# Shaping a minibinder for UPF0102 protein DRP61_00665

The target is UPF0102 protein DRP61_00665 from an Omnitrophica bacterium, possibly a single domain of it.

Target sequence: MNDSFDYFEDLAVNYLKQRGYKVLERNFRSFLGEIDIIAKDKGVLCFVEVKGRTFPYKYGPLEAVSKSKRKKIERCAFCYLKQKGLFSLRARFDVLSVVKFREGLEFYLIKGAFNLEE

Starting minibinder, 88 residues: MRFDFEAERDADGVLSMPRREAERFPLEALRELAEEALDVEGLSEGSSRPALERFAADEEAELFIARGGREARLRRDGDFIRARSTRL

In silico complex, binder last:
């Protein structure tokens, strides 16, 4: 059973496409951090953090995105906006959790998990 | 533990639960509402908890839960929390 981050990210991309997201980039890196998925949802530019976990017998809690991680994501998103000249777009931060359990998958998508101050 | 709550399904299949019920037992009420909307038994408690906690803590957040080829959207609508499911 493959539980690497790339595996969960592939599942996340497929789910987001089913939700009508247009995926623009994966694994954007800057000197300030990394963003797992960059996409558009109905004209809103979305920076998506992906969390994945496998639970064969017991389901443990997924960890929330820490304040430190949020700051890195925000700084990296700013780099992306600057690099692409996209400051006119509305931006949003989403968190997508992908859970593989013995009989299937669960997806938990929070739209607007935290906001970039304009 | 099972949680009994008042939820009503309208003609379009949308489940609505009074917000006061969710405020008393926020995570269990929300999880059971999602389970009923998805028509599934037992969402993973450990994996659902962070998403449900975030939804409960943020008045403007929307939560989408997908399992078994279905997806439930949970959102606040006035004095109610509403859950609507669709097939993926």
């Amino acid at each position: 059973m493959n539980d690497s981050f790339d595996y969960f990210e592939d599942l996340a991309v497929n789910y987001l496409k089913q939700r009508g997201y247009k995926v623009l980039e994966r694994n954007f890196r800057s000197f300030l951090g990394e963003i797992d998925i960059i996409a558009k949802d109905k004209g809103v530019l979305c920076f998506v953090e992906v969390k994945g976990r496998t639970f064969p017998y017991k389901y443990g809690p997924l960890e929330a995105v820490s304040k430190s991680k949020r700051k890195k994501i925000e700084r990296c998103a700013f780099c992306y906006l600057k690099q692409k000249g996209l400051f006119s777009l509305r931006a949003r931060f989403d968190v997508l959790s992908v859970v593989k359990f013995r009989e299937g998958l669960e997806f938990y998508l929070i739209k607007g998990a935290f906001n970039l101050e304009e | 533990m099972r949680f009994d709550f008042e939820a009503e399904r309208d003609a379009d299949g949308v489940l609505s639960m009074p917000r006061r019920e969710a405020e008393r037992f926020p995570l269990e009420a929300l999880r059971e509402l999602a389970e009923e909307a998805l028509d599934v038994e037992g969402l993973s408690e450990g994996s659902s908890r962070p998403a449900l906690e975030r939804f409960a803590a943020d008045e403007e957040a929307e939560l989408f839960i997908a399992r078994g080829g279905r997806e439930a959207r949970l959102r606040r609508d006035g004095d109610f929390i509403r859950a609507r499911s669709t097939r993926l």

The site centres on the target strand running from Glu106 to Lys111, flanked by helix residues Tyr15 and Arg19 and a loop containing Leu62. All structures and binding outcomes here are computed predictions, not measurements.

Each candidate is made from the parent sequence, the best design so far. Its substitutions carry forward only if it becomes the new parent.

## Candidate 1

Problem: What happens to predicted binding with p.Gly42Arg/p.Ser44Arg/p.Leu63Tyr? In the binder's loop, Gly42 has no steady partner and Ser44 grazes target Glu106 and Tyr108. Binder Leu63, in strand 3, rests against target Ile110.

Solution: Predicted binding deteriorates sharply. No reliable bound arrangement emerges, so contacts cannot identify the cause.

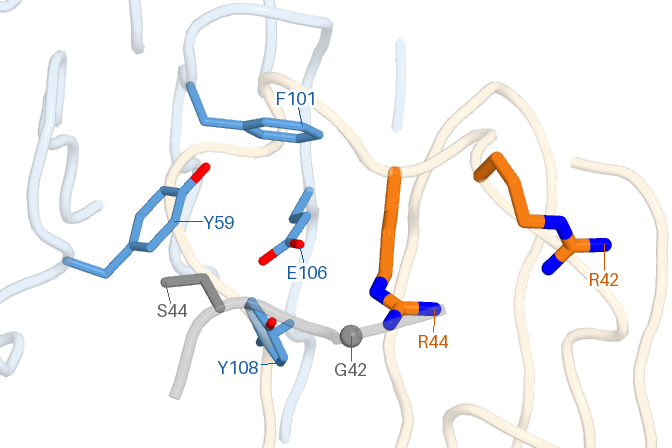
Substitutions p.Gly42Arg/p.Ser44Arg on the parent's pose, old side chains gray and new orange, with target Tyr59, Phe101, Glu106 and Tyr108 blue. Dashes in these pictures mark polar contacts in a single prediction; the text counts only contacts that most of the models share.

## Candidate 2

Problem: Would p.Leu43Arg/p.Leu63Met/p.Ala66Gly be expected to raise or lower binding? Binder Leu43 skims target Glu106 and Tyr108, and binder Leu63 meets target Ile110. Binder Ala66, in strand 3, nestles against target Tyr15 and Phe107, hydrogen-bonding backbone to backbone with the latter.

Solution: It is expected to lower binding greatly. The binder's placement becomes uncertain. Glycine may loosen the pairing strand, though its effect is not isolated.

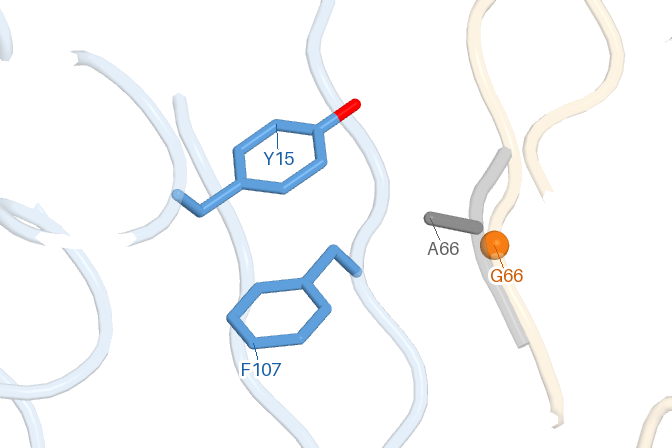
Substitution p.Ala66Gly on the parent's pose, with target Tyr15 and Phe107.

## Candidate 3

Problem: Is the p.Ser47Pro/p.Pro50Glu variant predicted to bind more tightly or more loosely than the parent sequence? Binder loop residue Ser47 contacts target Val99 and Tyr108, while Pro50, in binder helix 3, leans on target Leu62.

Solution: More tightly, by prediction, and it becomes the parent. The pose shifts, leaving Pro47 only brushing target Tyr108. Glu50 forms a salt bridge with target Lys51, contacts target Ala64 and Val95, and hydrogen-bonds to the target's Val65 backbone. Binder residues 43 to 45 gain contacts with target Glu106 or Val99. The new polar interactions may outweigh lost packing at target Tyr108, but neither substitution earns sole credit.

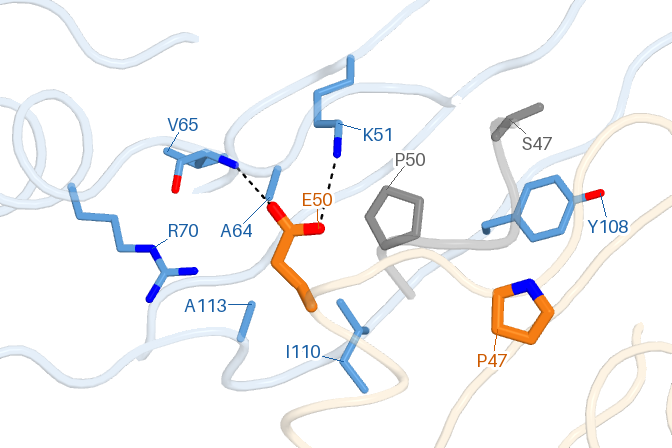
Substitutions p.Ser47Pro/p.Pro50Glu on the candidate's pose, with target Lys51, Ala64, Val65 and Tyr108.

## Candidate 4

Problem: After p.Arg49Pro/p.Ala51Gly/p.Phe64Ser, how well is the binder predicted to bind? Its helix residues Arg49 and Ala51 touch target Ala64 and Ile110, respectively. Its strand residue Phe64 lies against target Leu109 and Lys111, pairing backbones with Leu109.

Solution: Far less well, the prediction says. In a different pose, Pro49 loses contact, Gly51 grazes target Tyr108, and Ser64 pairs with target Phe107 beside Tyr15. A weakened helix and a missing aromatic ring may let the strand slip out of register.

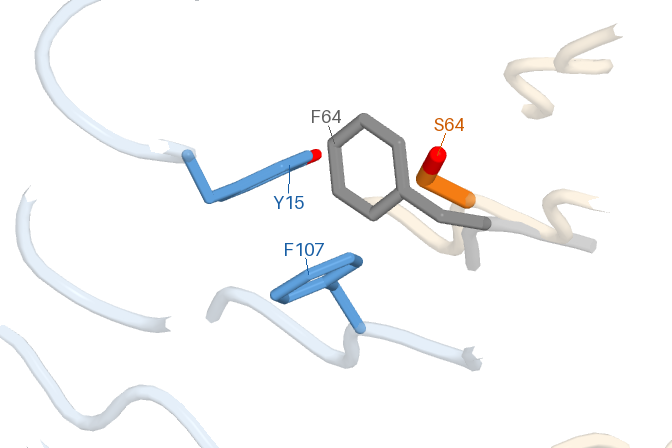
Substitution p.Phe64Ser on the candidate's pose, with target Tyr15 and Phe107.

## Candidate 5

Problem: Should we expect improvement from p.Leu43Gln/p.Glu45Met/p.Leu63Arg? Binder Leu43 contacts target Glu106. Binder Glu45 makes a salt bridge with target Arg53, touches target Val99 and Tyr108, and hydrogen-bonds through its backbone to the latter. Binder Leu63 skims target Leu109 and Ile110.

Solution: No, expect a large decline. The pose changes, and none of the new residues holds a steady contact. Losing the salt bridge or putting charge beside hydrophobic residues could be responsible.

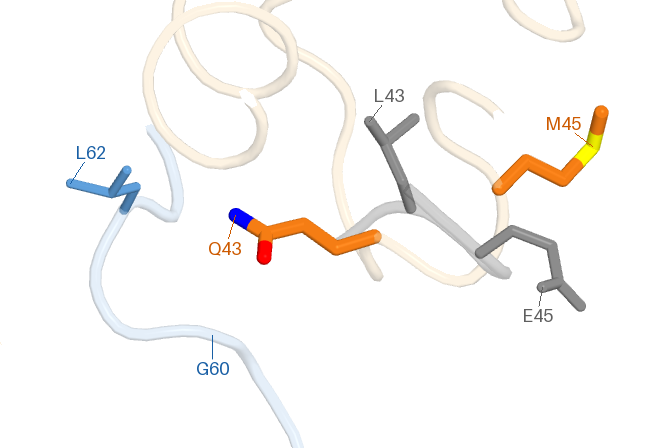
Substitutions p.Leu43Gln/p.Glu45Met on the candidate's pose, with target Gly60 and Leu62.

## Candidate 6

Problem: Is p.Leu43Val/p.Arg54Met/p.Glu71Pro a good or bad idea for predicted binding? Binder Leu43 meets target Glu106. Binder Arg54 touches target Ile110 and Gly112, hydrogen-bonding to the glycine's backbone. Binder Glu71, in strand 4, hydrogen-bonds to target Tyr15 and forms a salt bridge with target Arg19.

Solution: A bad idea, as predicted binding drops steeply. No dependable pose is found. Proline cannot reproduce glutamate's polar contacts and may distort the strand, although the other changes could contribute.

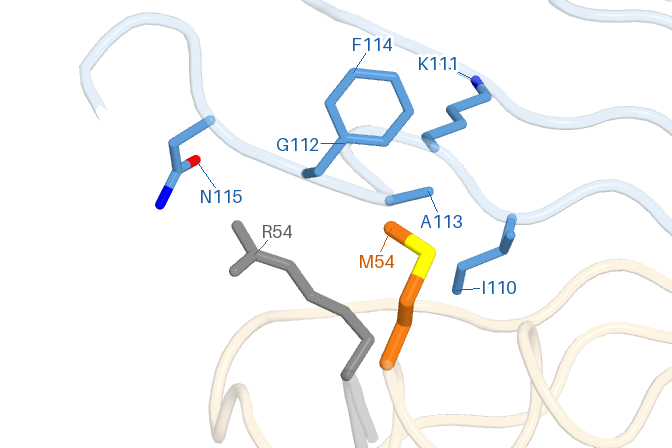
Substitution p.Arg54Met on the parent's pose, with target Ile110 through Asn115.

## Candidate 7

Problem: What happens to modelled binding with p.Glu62Asn/p.Arg67Lys/p.Gly68Leu? Binder Glu62 lightly contacts target Leu109 through Lys111, and binder Gly68 grazes target Leu105. Binder Arg67 lies against target Phe101 and pairs its charge with target Glu106.

Solution: Predicted binding deteriorates. Asn62 gains a backbone hydrogen bond with target Lys111, Lys67 keeps arginine's partners, and Leu68 finds none. Binder Arg54 loses its packing against target Gly112. These contacts explain little; perhaps the loop needs glycine's flexibility.

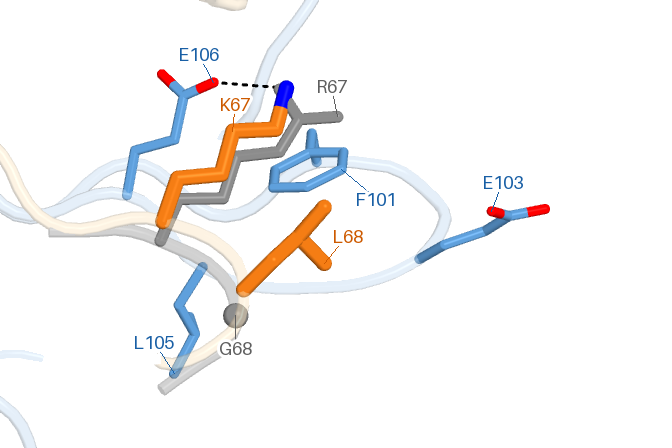
Substitutions p.Arg67Lys/p.Gly68Leu with target Phe101, Leu105 and Glu106.

## Candidate 8

Problem: Would p.Ala11Pro/p.Glu53Arg/p.Ile81Val be expected to raise or lower binding? Binder Ala11 and Ile81 have no steady target partners, while Glu53, in binder helix 3, forms a salt bridge with target Arg70.

Solution: It is expected to raise binding, and this becomes the parent sequence. None of the new residues holds a target contact, so that salt bridge appears dispensable. Binder Ser44 gains hydrogen bonds to target Tyr108 as binder Glu45 leaves it, and binder Gly46 pairs backbones with target Leu62. The benefit may come indirectly through this loop.

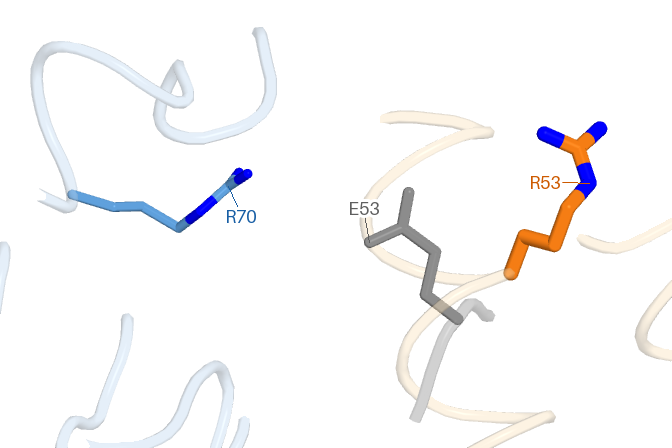
Substitution p.Glu53Arg with target Arg70.

## Candidate 9

Problem: Is the p.Glu45Phe/p.Ala66Val variant predicted to bind more tightly or more loosely? Binder Glu45 now rests on target Pro61, and binder Ala66 still meets target Tyr15 and Phe107.

Solution: Neither; modelled binding is about the same, and the parent stays. Phe45 contacts target Tyr108 and bonds to it through its backbone, while Val66 preserves alanine's contacts. Binder Ser44 loses its backbone bond to target Tyr108, and binder Glu71 its bond to target Tyr15, so gains and losses may cancel.

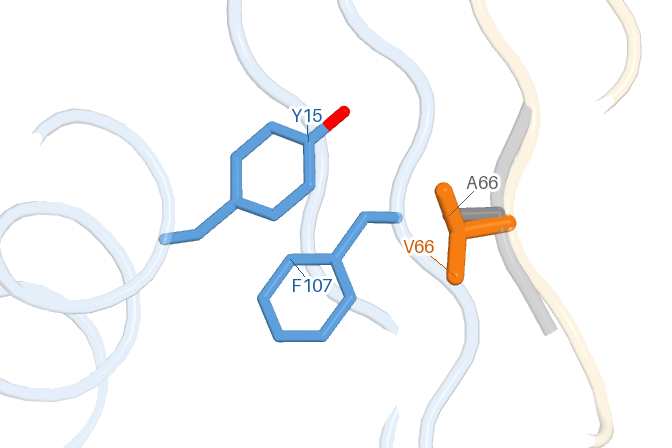
Substitution p.Ala66Val with target Tyr15 and Phe107.

## Candidate 10

Problem: After p.Glu45Ala/p.Gly46Leu/p.Glu60Asp, how well is the binder expected to bind? Its Glu45 touches target Pro61, its Gly46 pairs backbones with target Leu62, and its Glu60 brushes target Lys111.

Solution: Less well, by prediction. Ala45 contacts target Leu62 and Tyr108, bonding through its backbone to the tyrosine. Leu46 keeps the pairing and adds target Gly60 and Pro61, while Asp60 has no partner. However, binder Ser44 and Ser48 lose hydrogen bonds to target Tyr108 and Leu62, respectively, suggesting that the bulkier loop fits poorly.

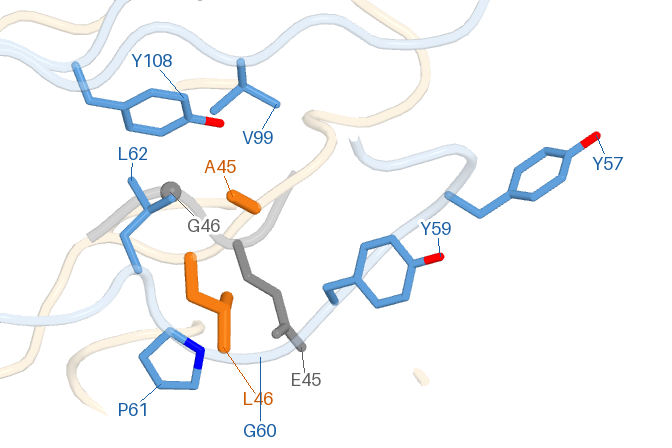
Substitutions p.Glu45Ala/p.Gly46Leu with target Gly60, Pro61, Leu62 and Tyr108.

## Candidate 11

Problem: Should we expect improvement from p.Arg24Glu/p.Glu45Ala/p.Gly46Leu? Binder Arg24, in helix 1, has no steady target contact. Binder Glu45 and Gly46 meet target Pro61 and Leu62, respectively.

Solution: No, expect a large decline. Glu24 stays unengaged and Ala45 again bonds to target Tyr108, but Leu46 loses the pairing with target Leu62. Binder Ser44 again loses its bonds to target Tyr108. Leucine at position 46 is a plausible culprit, though never tested alone.

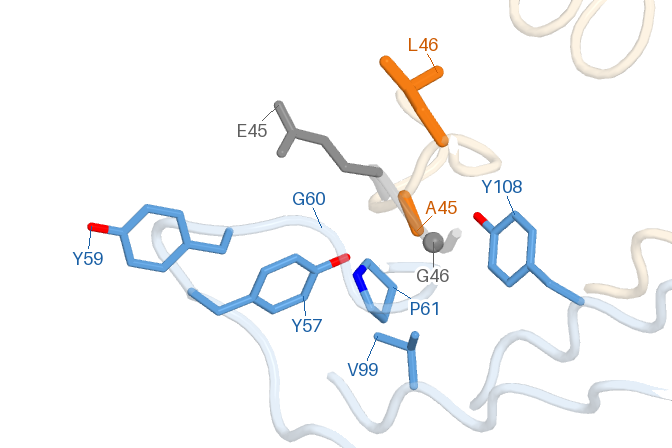
Substitutions p.Glu45Ala/p.Gly46Leu with target Gly60, Pro61, Val99 and Tyr108.

## Candidate 12

Problem: Is p.Asp4Gly/p.Glu45Ala/p.Ala56Leu a good or bad idea? Binder Asp4 and Ala56 lack steady target partners, and binder Glu45 sits against target Pro61.

Solution: A good idea: predicted affinity rises, giving a new parent sequence. Ala45 fits against target Val99 and Tyr108, bonding through its backbone to the latter, while Gly4 and Leu56 remain unengaged. Binder Ser44 gives up only its side-chain bond to target Tyr108. Alanine plausibly suits this hydrophobic patch, though the other substitutions may help indirectly. This strengthens the suspicion against Leu46 in candidates 10 and 11.

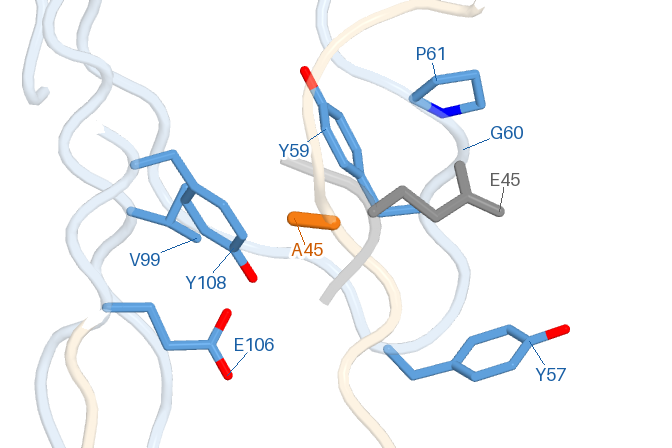
Substitution p.Glu45Ala with target Pro61, Val99 and Tyr108.

## Candidate 13

Problem: What happens to predicted binding with p.Glu50Ser/p.Arg54Lys/p.Glu62Asp? Binder Glu50 touches target Ala64 and now forms a salt bridge with target Arg70, whose positive charge lies near that of binder Arg54. Binder Glu62 pairs backbones with target Lys111.

Solution: Computed binding deteriorates. Ser50 only skims target Ala64, Lys54 contacts target Ala113 and Phe114, and Asp62 retains the pairing. Losing the salt bridge probably costs more than relieving the repulsion gains.

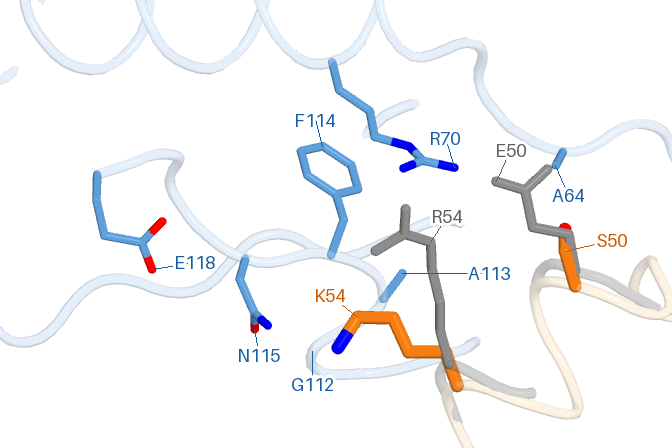
Substitutions p.Glu50Ser/p.Arg54Lys with target Ala64, Arg70, Ala113 and Phe114.

## Candidate 14

Problem: Would p.Leu63Trp/p.Ala66Gly/p.Glu71Asp be expected to raise or lower binding? Binder Leu63 grazes target Leu109 and Ile110, binder Ala66 meets target Tyr15 and Phe107, and binder Glu71 bonds with target Tyr15 and Arg19.

Solution: It is expected to lower binding greatly. Trp63 rests on target Ile110 and Asp71 keeps the polar bonds, but Gly66 retains only backbone pairing. Binder Pro47, Ser48 and Glu50 also shed contacts. As in candidate 2, alanine's missing methyl group may matter; tryptophan's bulk could also displace the loop.

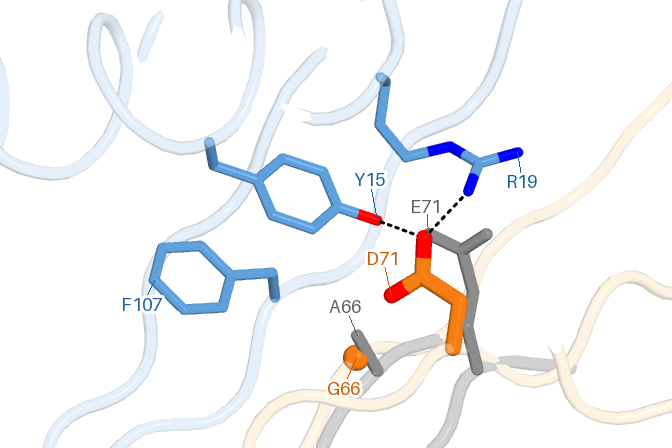
Substitutions p.Ala66Gly/p.Glu71Asp with target Tyr15, Arg19 and Phe107.

## Candidate 15

Problem: Is the p.Phe64Val/p.Glu71Gln variant predicted to bind more tightly or more loosely? Binder Phe64 lies against target Arg19, Leu109 and Lys111, while binder Glu71 bonds with target Tyr15 and Arg19.

Solution: Far more loosely, by prediction. Val64 keeps its packing and backbone bond only with target Leu109, and neutral Gln71 merely brushes glutamate's former partners. Both changes plausibly weaken the modelled hold around target Arg19, and their shares cannot be separated.

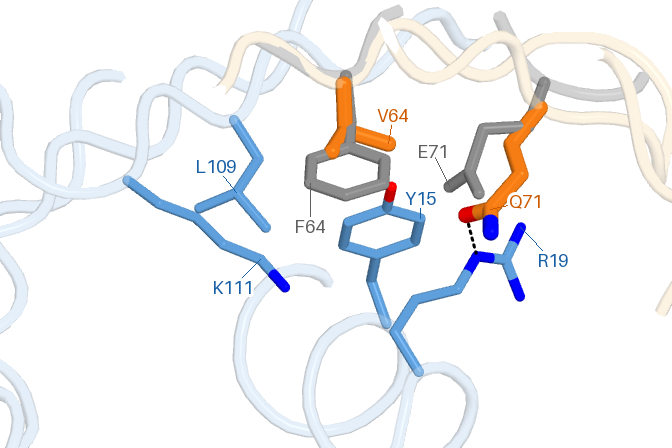
Substitutions p.Phe64Val/p.Glu71Gln with target Tyr15, Arg19, Leu109 and Lys111.

## Candidate 16

Problem: After p.Leu43Phe/p.Glu71Asp, how well is the binder predicted to bind? Its Leu43 lightly touches target Glu106 and Tyr108, and its Glu71 engages target Tyr15 and Arg19.

Solution: Less well, as modelled. Phe43 settles against target Glu106, and Asp71 preserves the hydrogen bond and salt bridge. The contacts do not explain the decline, although the shorter acid might strain the geometry.

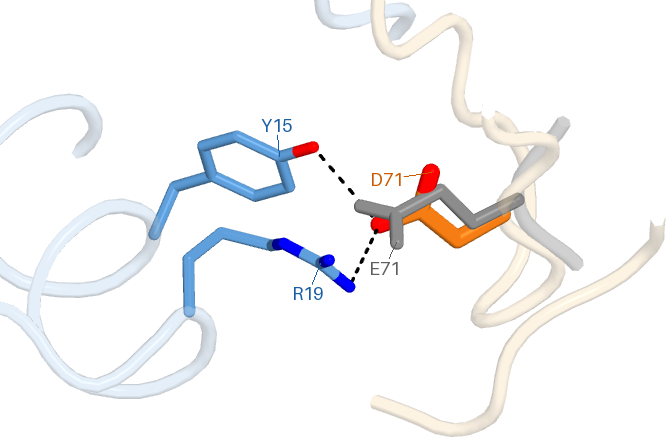
Substitution p.Glu71Asp with target Tyr15 and Arg19.

## Candidate 17

Problem: Should we expect improvement from p.Glu50Ala/p.Ile65Asn? Binder Glu50 contacts target Ala64 and pairs its charge with target Arg70. Binder Ile65, in strand 3, presses against target Tyr108.

Solution: No, expect a large decline. The binder cannot be placed reliably. Removing a salt bridge while making a hydrophobic contact polar likely costs too much.

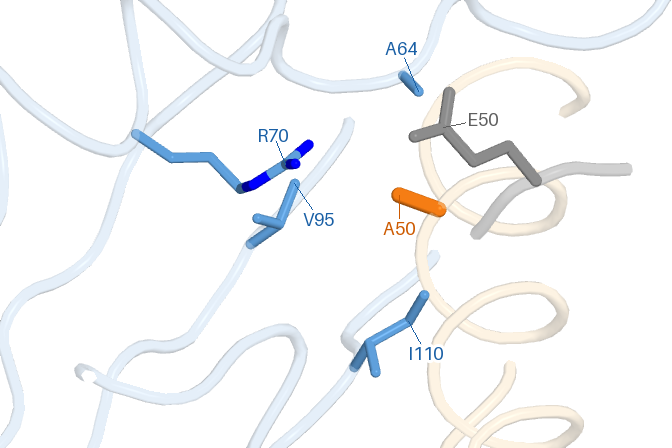
Substitution p.Glu50Ala on the parent's pose, with target Ala64, Arg70, Val95 and Ile110.

## What the target wants

Candidate 12 is the best design, with predicted binding far better than the start. It carries p.Asp4Gly/p.Ala11Pro/p.Glu45Ala/p.Ser47Pro/p.Pro50Glu/p.Glu53Arg/p.Ala56Leu/p.Ile81Val.

Final sequence: MRFGFEAERDPDGVLSMPRREAERFPLEALRELAEEALDVEGLSAGPSREALRRFLADEEAELFIARGGREARLRRDGDFVRARSTRL

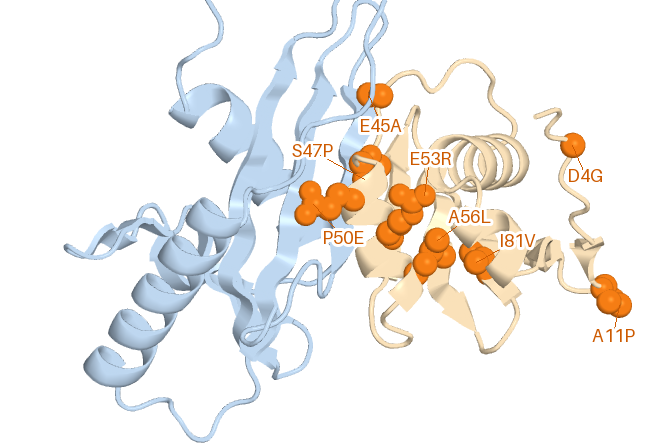
The final complex, target pale blue and binder pale orange, with side chains that differ from the start as orange spheres.

Because substitutions come in groups, preferences at single positions are inferences. The predictions favor a binder strand whose positions 62, 64 and 66 pair backbones with target Lys111, Leu109 and Phe107. On it, they favor an aromatic side chain at 64, a hydrophobic one at 65 against target Tyr108, alanine or possibly valine at 66, and a positive charge at 67 facing target Glu106.

Around that strand, they favor binder glutamates at 71, for target Tyr15 and Arg19, and at 50, for target Arg70. In the binder's loop, Ala45 and Pro47 cover target Tyr108, while Gly46 and Ser48 bond to the backbone of target Leu62.

The predictions disfavor binders with leucine at 46, small residues at 64, asparagine at 65, glycine at 66, or replacements for Glu50, Leu63 or Glu71.